Engineer: The target is 5-hydroxyisourate hydrolase from Pezizomycotina.

Target sequence: MSSNPPAKPPITCHVLDTTIGRPAANIPVTLTLYPSSSSSSTTSSSNLSFTATTNTDGRVTSWTPSTPFSSTTLAEAFAQAGDQRYALTFDTEAYFGERGIATFFPEVEVKFVVREGGKGEHYHVPVLLGPFGYTTYRGS

Starting minibinder sequence: GKSILEQLKEIYAEMTARGGGREAKSEADYEQVGRDRARIFEIADEIDARRRRRRLPPSVPEELREKELTRAELFAMARRMVEHYSANPRLLQ

Co-folded model of the target and the binder:
């Protein structure tokens, strides 16, 4: 096994600060995977949660489980069968607060679905972020 | 006050010095396991309090909080917490 940088995660995001036209660095981000409705034979009913912080390019390129008691990596969770519901949550109040800017948004949450047939694809979620408005879409 | 990570390292070191995950046999052993459990879960509560506005799931799953943990299981929990938060200190912010 190579000691090269880790493989790209199946879900990534990018934040541009529209007030300055530059990447938004150091935004805390949470990625949540919600329980599957088809898990009746296994009693897993809690969310799986991962955290990261946007880098100097405004990007999240790796994820860390939020608790030491989950041994499931994002890659392993993503590979599980079935449609999956996710949310990306950006701590926009922390970001703008460090800059002395009041924001309408205490957080920005982007919910999306990864369908069974889409597990071979990469999911990138750009956010164009201002203190009183934002835009998001599925990027490439 | 001591940081959360310092508190975790302290309890883990204390448990290690007492034989780590060795089976509890005496009444004194069981009493000490109870005290160690209480201290670990107090630290977990502090982690949850710091992370409350981010709405993260509990730092220790409810299933583990309700379980009657052996000395070995409790020691493994402490070790995993120290390792995880040492490698990822931003998770305590």
């Amino acid at each position: 096994m190579s000691s090269n940088p880790p493989a790209k995660p199946p879900i990534t995001c990018h934040v541009l600060d529209t007030t300055i036209g530059r990447p938004a660095a150091n935004i805390p981000v949470t990625l949540t995977l919600y329980p599957s409705s088809s898990s009746s034979s296994t009693t897993s009913s809690s969310n799986l949660s991962f955290t990261a912080t946007t880098n100097t390019d405004g990007r999240v390129t790796s994820w860390t489980p939020s608790t030491p008691f989950s041994s499931t990596t994002l890659a392993e969770a993503f590979a599980q069968a079935g449609d999956q519901r996710y949310a990306l949550t950006f701590d926009t109040e922390a970001y703008f607060g460090e800059r002395g800017i009041a924001t309408f948004f205490p957080e920005v949450e982007v919910k999306f679905v990864v369908r069974e047939g889409g597990k071979g694809e990469h999911y990138h979620v750009p956010v164009l972020l201002g203190p009183f408005g934002y835009t998001t879409y599925r990027g490439s | 006050g001591k940081s959360i990570l310092e508190q975790l390292k302290e309890i883990y070191a204390e448990m290690t010095a007492r034989g780590g995950g060795r089976e509890a046999k005496s009444e004194a052993d069981y009493e000490q396991v109870g005290r160690d459990r209480a201290r670990i879960f107090e630290i977990a509560d502090e982690i949850d309090a710091r992370r409350r506005r981010r709405r993260l799931p509990p730092s220790v799953p409810e299933e583990l909080r309700e379980k009657e943990l052996t000395r070995a299981e409790l020691f493994a929990m402490a070790r995993r917490m120290v390792e995880h938060y040492s490698a990822n200190p931003r998770l305590l912010q």

Analyst: Every structure and every shift in binding discussed here comes from computation, not from measurement.

Engineer: The first step is p.Pro57Ile, in the loop after the binder's second helix. What does it do?

Analyst: Predicted affinity is lower. Pro57 rests against target Ser49, and isoleucine keeps that contact while reaching target Asn47 and Thr67. Binder Leu91 also meets target Ser66, but binder Arg54 loses its hydrogen bond to target Thr30. Proline restricts the backbone, so its hold on the loop's shape may matter more than the added contact. The starting design remains the baseline.

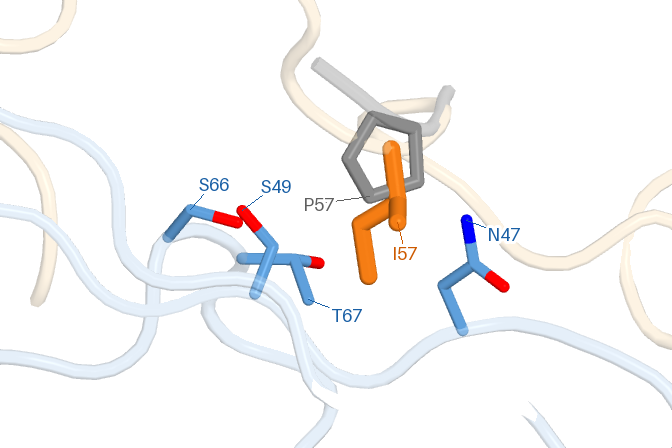
The p.Pro57Ile swap, with the old side chain gray, the new one orange, and target Asn47, Ser49, Ser66 and Thr67 blue. Throughout, dashed lines are the polar contacts of just the one model drawn; the discussion ignores those that don't recur across predictions.

Engineer: What about p.Ser59Leu + p.His84Trp, in that loop and the fourth helix?

Analyst: Predicted affinity is about the same, so neither is kept. Leu59 retains serine's backbone hydrogen bond to target Thr67 and adds packing against Thr67 and Phe69. Trp84 stays on target Thr67 and Pro68 and reaches Thr64, but lacks histidine's hydrogen bond to the backbone of target Pro65. Binder Tyr85 and Asn88 lose their contacts too, so gains and losses may cancel.

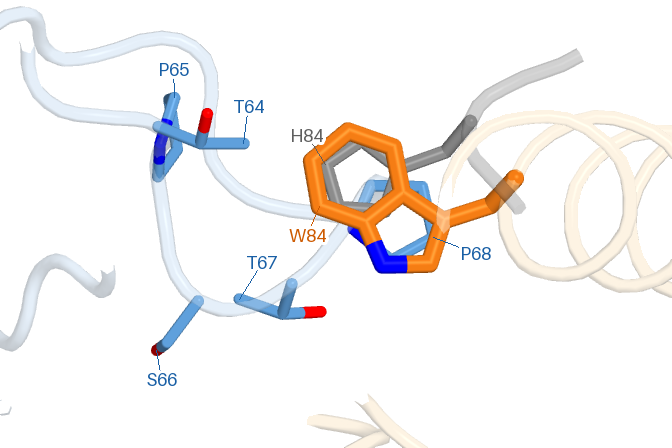
The p.His84Trp swap beside target Thr64, Pro65, Ser66, Thr67 and Pro68.

Engineer: And p.Ser59His + p.Arg80Leu, again in the loop and the fourth helix?

Analyst: That pair is expected to hurt. His59 adds much the same packing as leucine did. Arg80, however, hydrogen-bonds to the backbone of target Pro68 and lies against Phe69, while the shorter, nonpolar leucine only grazes them. Hydrogen bonds from binder Arg54, His84 and Arg90 also disappear. Losing Arg80 is a plausible cause, though this step doesn't isolate it.

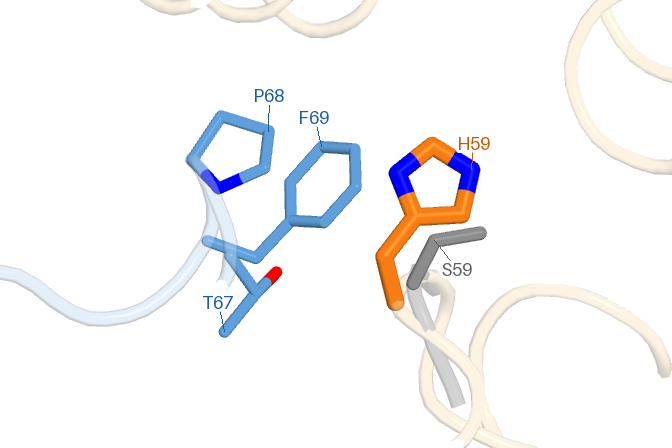
The p.Ser59His swap beside target Thr67, Pro68 and Phe69.

Engineer: How does p.Met77Phe + p.His84Trp fare, with both in the fourth helix?

Analyst: It is predicted to destabilize the complex severely. In the baseline, Met77 sits against target Phe69, and His84 engages target Pro65, Thr67 and Pro68. The variant has no reliable placement on the target, so its contacts are unknown. Larger, rigid rings may crowd this face of the helix.

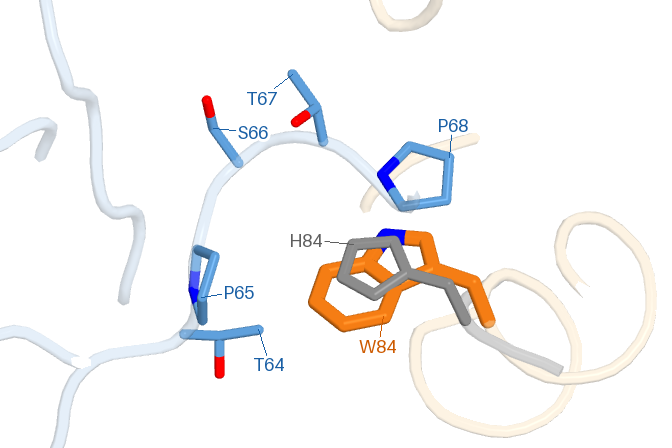
The p.His84Trp swap with the target stretch from Thr64 to Pro68.

Engineer: What happens with p.Pro57Gln + p.Arg80Trp?

Analyst: Predicted affinity is far lower, and no trustworthy bound arrangement emerges. The swaps remove the proline on target Ser49 and the arginine that bonds to the backbone of target Pro68. A looser loop, a bulky ring near target Phe69, or both could be responsible.

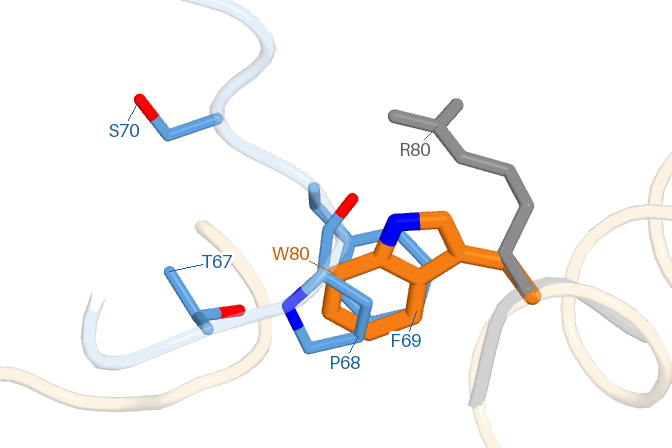
The p.Arg80Trp swap, with the variant overlaid on the earlier design's pose, near target Thr67, Pro68, Phe69 and Ser70.

Engineer: Next is p.Tyr30Arg + p.Glu83Ala, in the second and fourth helices.

Analyst: Expected binding is essentially unchanged. Neither position makes a lasting contact with the target before or after, which fits the lack of response even though the binder becomes more positive. The baseline stays.

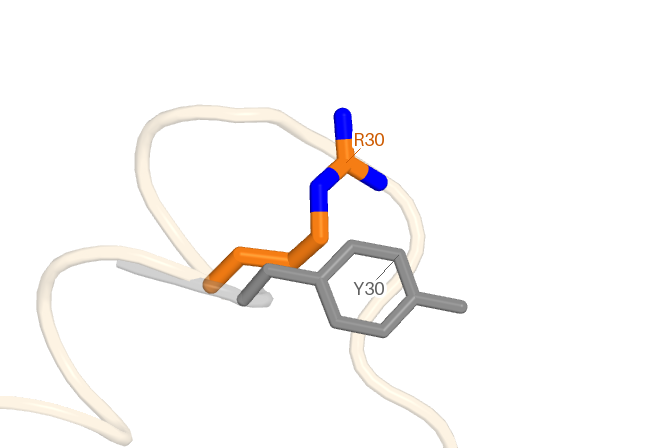
The p.Tyr30Arg swap, with no target residue near enough to draw.

Engineer: What does p.Arg90His do, in the loop at the binder's C-terminal end?

Analyst: It is expected neither to help nor to hurt, and it isn't kept. Arg90 lies against target Thr53 and hydrogen-bonds to it, whereas histidine only brushes target Thr51. That suggests the arginine's bond contributes little here.

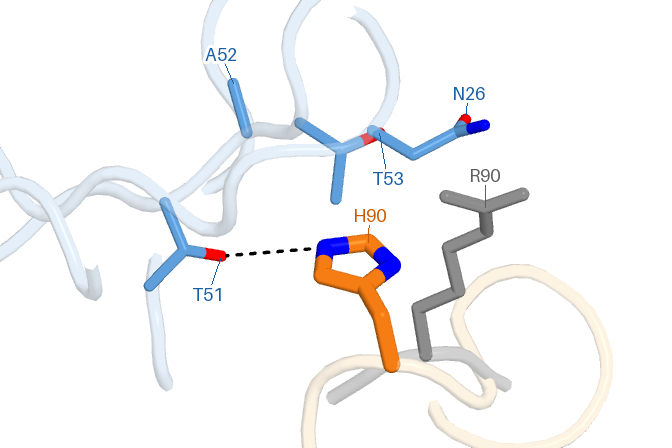
The p.Arg90His swap beside target Asn26, Thr51, Ala52 and Thr53.

Engineer: And p.Arg51Ala, in the second helix?

Analyst: Predicted affinity is higher, and this becomes the baseline. Arg51 hydrogen-bonds to the backbone of target Ser66, while alanine makes no persistent contact. Other residues adjust: binder His84 moves its hydrogen bond from the backbone of target Pro65 to that of Ser66, binder Leu91 meets Ser66, and binder Pro57 reaches target Thr67. Binder Arg54 and Ser59 lose their bonds to target Thr30 and Thr67, respectively. Removing a long, charged side chain may let the binder settle better around the target loop.

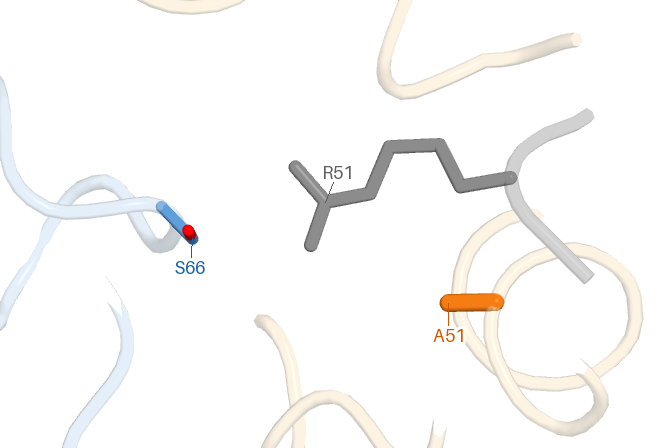
The p.Arg51Ala swap beside target Ser66.

Engineer: With Ala51 in place, what about p.His84Met + p.Tyr85Phe, neighbors in the fourth helix?

Analyst: They are predicted to destabilize the complex. Met84 still covers target Ser66, Thr67 and Pro68, Phe85 still touches Pro68, and binder Met81 joins it there. But methionine cannot supply histidine's hydrogen bond to the Ser66 backbone. With packing preserved, that bond is a likely explanation, although the lost tyrosine hydroxyl could also matter.

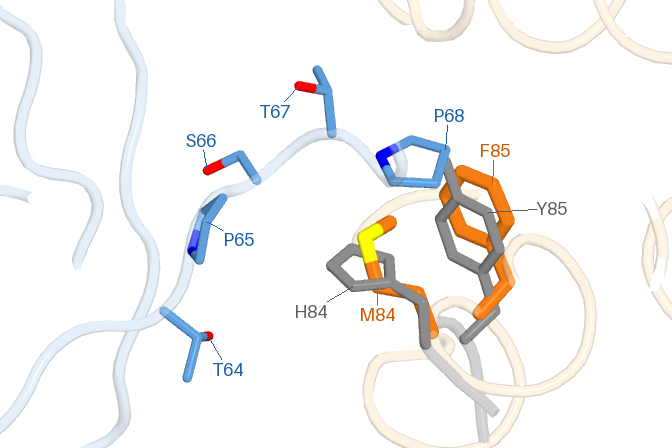
The p.His84Met + p.Tyr85Phe swaps with target Thr64 through Pro68.

Engineer: What comes of p.Pro61Lys + p.His84Val? The proline sits in the loop before the third helix.

Analyst: Predicted affinity is much lower, and the binder can't be placed with confidence. Pro61 normally lies against target Phe69, a favorable pairing of proline with an aromatic ring. Lysine is flexible and charged, and valine's side chain cannot bond to target Ser66 as His84 does. Either swap could do the damage.

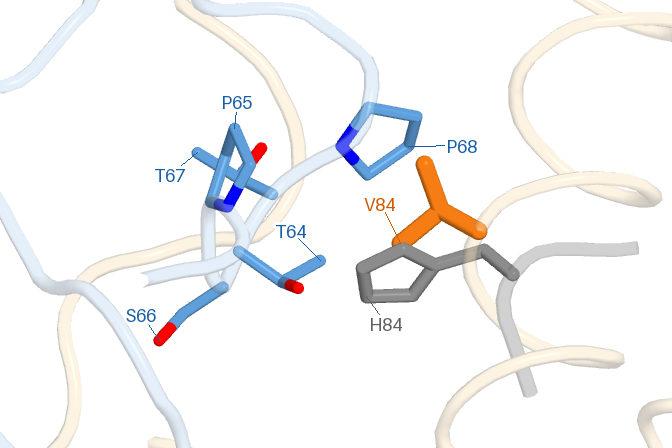
The p.His84Val swap with target Thr64 through Pro68.

Engineer: And p.Pro61Val + p.Arg80Phe?

Analyst: These are expected to hurt badly. Both original residues touch target Phe69, and Arg80 also bonds to the backbone of target Pro68. The variant's position is too uncertain to read contacts from, but hydrophobic character alone appears insufficient to replace this pair.

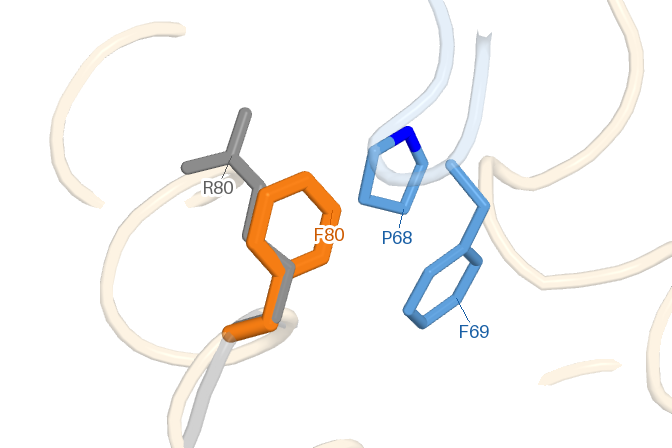
The p.Arg80Phe swap, with the variant overlaid on the earlier design's pose, near target Pro68 and Phe69.

Engineer: What does p.Pro61Leu do alone?

Analyst: It is predicted to destabilize the complex greatly, again leaving no dependable binding arrangement. Here replacing Pro61 is enough by itself. Leucine could in principle cover target Phe69, so proline's compact ring and fixed backbone are probably what count. That would fit the lysine and valine variants too.

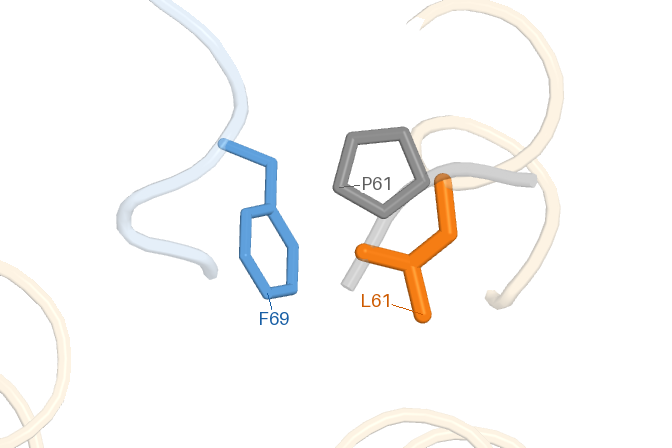
The p.Pro61Leu swap beside target Phe69.

Engineer: How about the adjacent loop position, p.Val60Phe?

Analyst: Predicted affinity is far lower. Phenylalanine touches target Phe69 as valine does, but binder Pro61 loses its contact with that ring. Binder Pro57 trades target Thr67 for Asn47, while binder Ser59 gains packing and a backbone hydrogen bond at Thr67. The larger side chain seems to rearrange the loop at Pro61's expense.

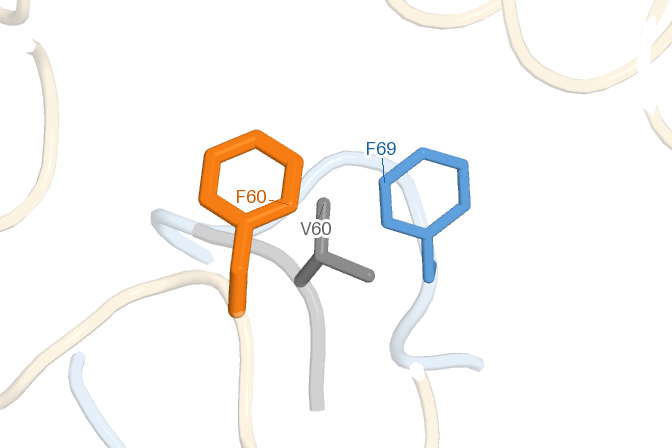
The p.Val60Phe swap, with the old binder overlaid on the new pose, beside target Phe69.

Engineer: What about p.His84Trp by itself?

Analyst: It is expected to hurt. Tryptophan spreads over target Thr64, Pro65, Thr67 and Pro68, but gives up histidine's packing and backbone hydrogen bond at target Ser66. As in the methionine variant, surface coverage apparently doesn't make up for a well-placed polar contact.

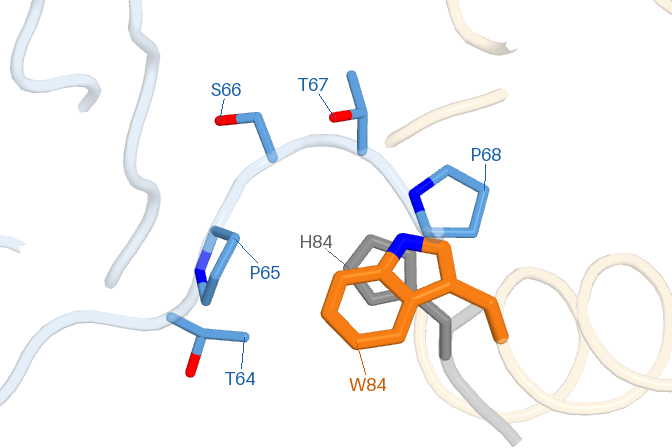
The p.His84Trp swap alongside target Thr64 through Pro68.

Engineer: And p.Ser86Thr, further along the fourth helix?

Analyst: Predicted affinity hardly moves. Neither serine nor threonine holds a contact with the target, so the extra methyl group presumably has little to act on. The baseline still carries only p.Arg51Ala.

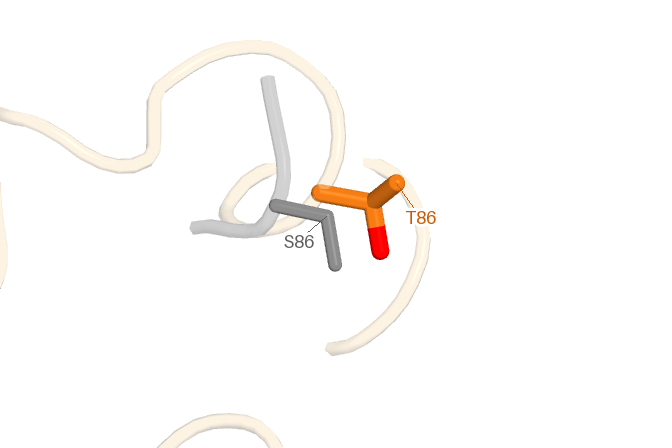
The p.Ser86Thr swap, with no target residue close enough to show.

Engineer: What is the effect of p.Ser59Ala + p.Arg80Ala?

Analyst: The pair is predicted to destabilize the complex. Binder position 59 only skims target Thr67, Pro68 and Phe69 with either side chain. Ala80 still touches Phe69 but loses arginine's packing and backbone hydrogen bond at Pro68. This points toward Arg80, though the swaps aren't separated.

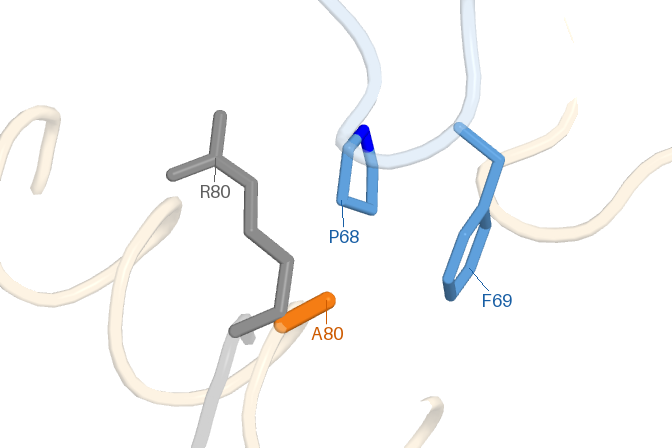
The p.Arg80Ala swap beside target Pro68 and Phe69.

Engineer: How does p.Ala49Glu + p.Arg90His fare, in the second helix and the C-terminal loop?

Analyst: It is predicted to stabilize the complex, and both swaps enter the baseline. Going into this step, Arg90 merely rests on target Pro28. His90 instead hydrogen-bonds to target Thr51 and lies against Thr53, and a compact polar ring may suit those strand threonines. Binder position 49 has no lasting contact as alanine or glutamate. Still, p.Arg90His is neutral in the starting design, so the gain could depend on Ala51, Glu49 or both.

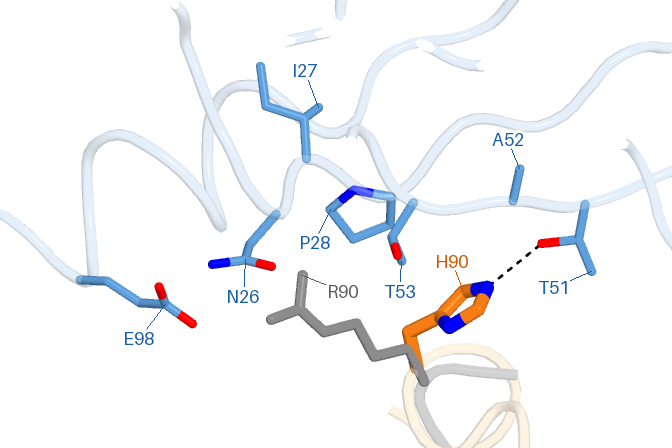
The p.Arg90His swap among target Asn26, Ile27, Pro28, Thr51, Ala52, Thr53 and Glu98.

Engineer: From there, what do the loop swaps p.Leu56Ala + p.Pro61Gln do?

Analyst: They are expected to hurt severely, and no credible bound position remains. In the baseline, Leu56 has only glancing contact with target Thr30, Ser49 and Ser66, while Pro61 sits on target Phe69. The result matches the other Pro61 replacements, though trimming Leu56 may contribute.

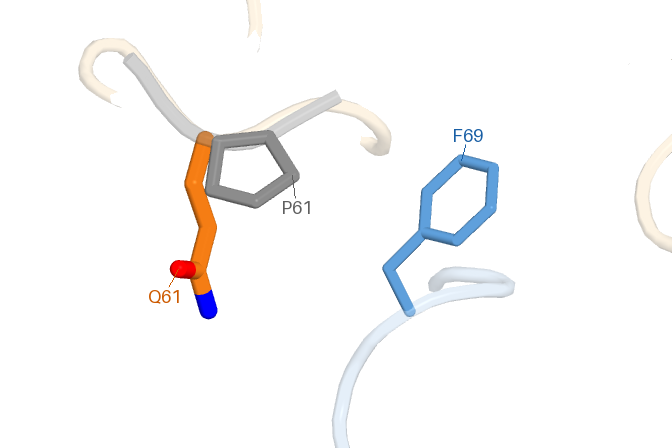
The p.Pro61Gln swap, with the variant overlaid on the earlier design's pose, beside target Phe69.

Engineer: And p.Pro57Leu + p.His90Arg?

Analyst: Predicted affinity is much lower, so the baseline holds. Leu57 leaves proline's place on target Ser49 and Thr67 for Asn47 and Leu48. Arg90 returns to target Pro28, giving up histidine's contacts with Thr51 and Thr53. Binder Arg54 also loses its salt bridge to target Asp91. Both loops change their contacts, so neither swap can take the blame alone.

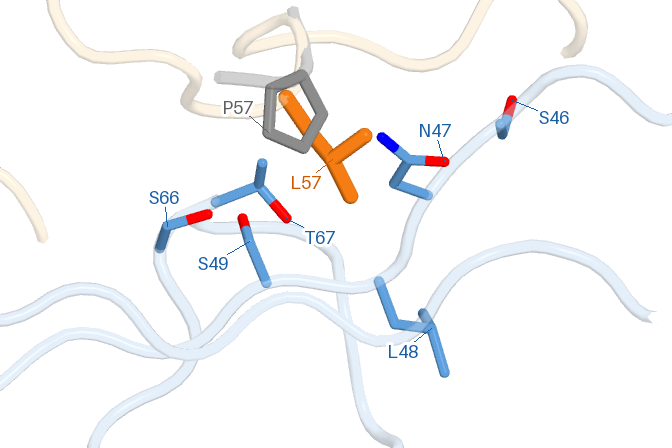
The p.Pro57Leu swap among target Ser46, Asn47, Leu48, Ser49, Ser66 and Thr67.

Engineer: Which design is best overall?

Analyst: The one carrying p.Ala49Glu + p.Arg51Ala + p.Arg90His. Its predicted affinity is far higher than the starting design's, with moderate confidence in the modelled interface.

Final sequence: GKSILEQLKEIYAEMTARGGGREAKSEADYEQVGRDRARIFEIADEIDERARRRRLPPSVPEELREKELTRAELFAMARRMVEHYSANPHLLQ

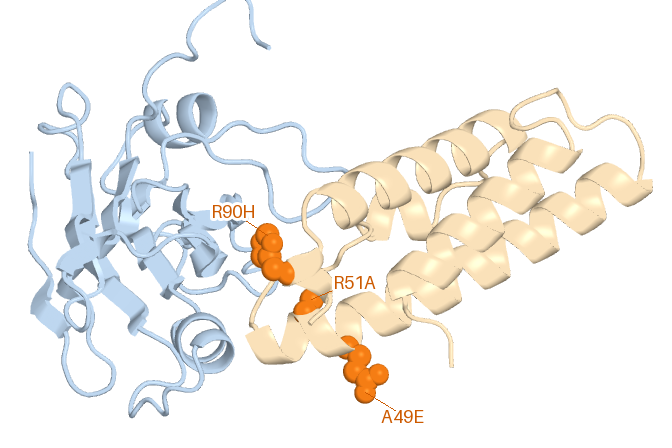
The whole final complex, with the target pale blue, the binder pale orange, and side chains that differ from the start as orange spheres.

Engineer: So what does this target want from a binder?

Analyst: The predictions favor a close fit around the target loop from Ser66 to Phe69. Target Phe69 is surrounded by binder Val60, Pro61, Leu64, Met77, Arg80 and Met81, a mostly nonpolar group that does best with a small side chain at 60 and proline at 61. Binder Pro57 is favored against target Ser49 and Thr67.

The target loop's backbone appears to want hydrogen-bonding partners: binder Arg80 for Pro68 and binder His84 for Ser66, with binder Tyr85 also covering Pro68. Nearby, alanine is favored over arginine at binder position 51. Binder His90, whose gain comes together with Glu49, meets target Thr51 and Thr53, and binder Leu91 touches target Thr51 and Ser66. Binder Arg54 and Arg55 form salt bridges with target Asp91 and Glu107, though no swap tests them.

The predictions argue against replacing either of those binder prolines, adding aromatic bulk around target Phe69, or trading the hydrogen bonds of Arg80 and His84 for nonpolar surface.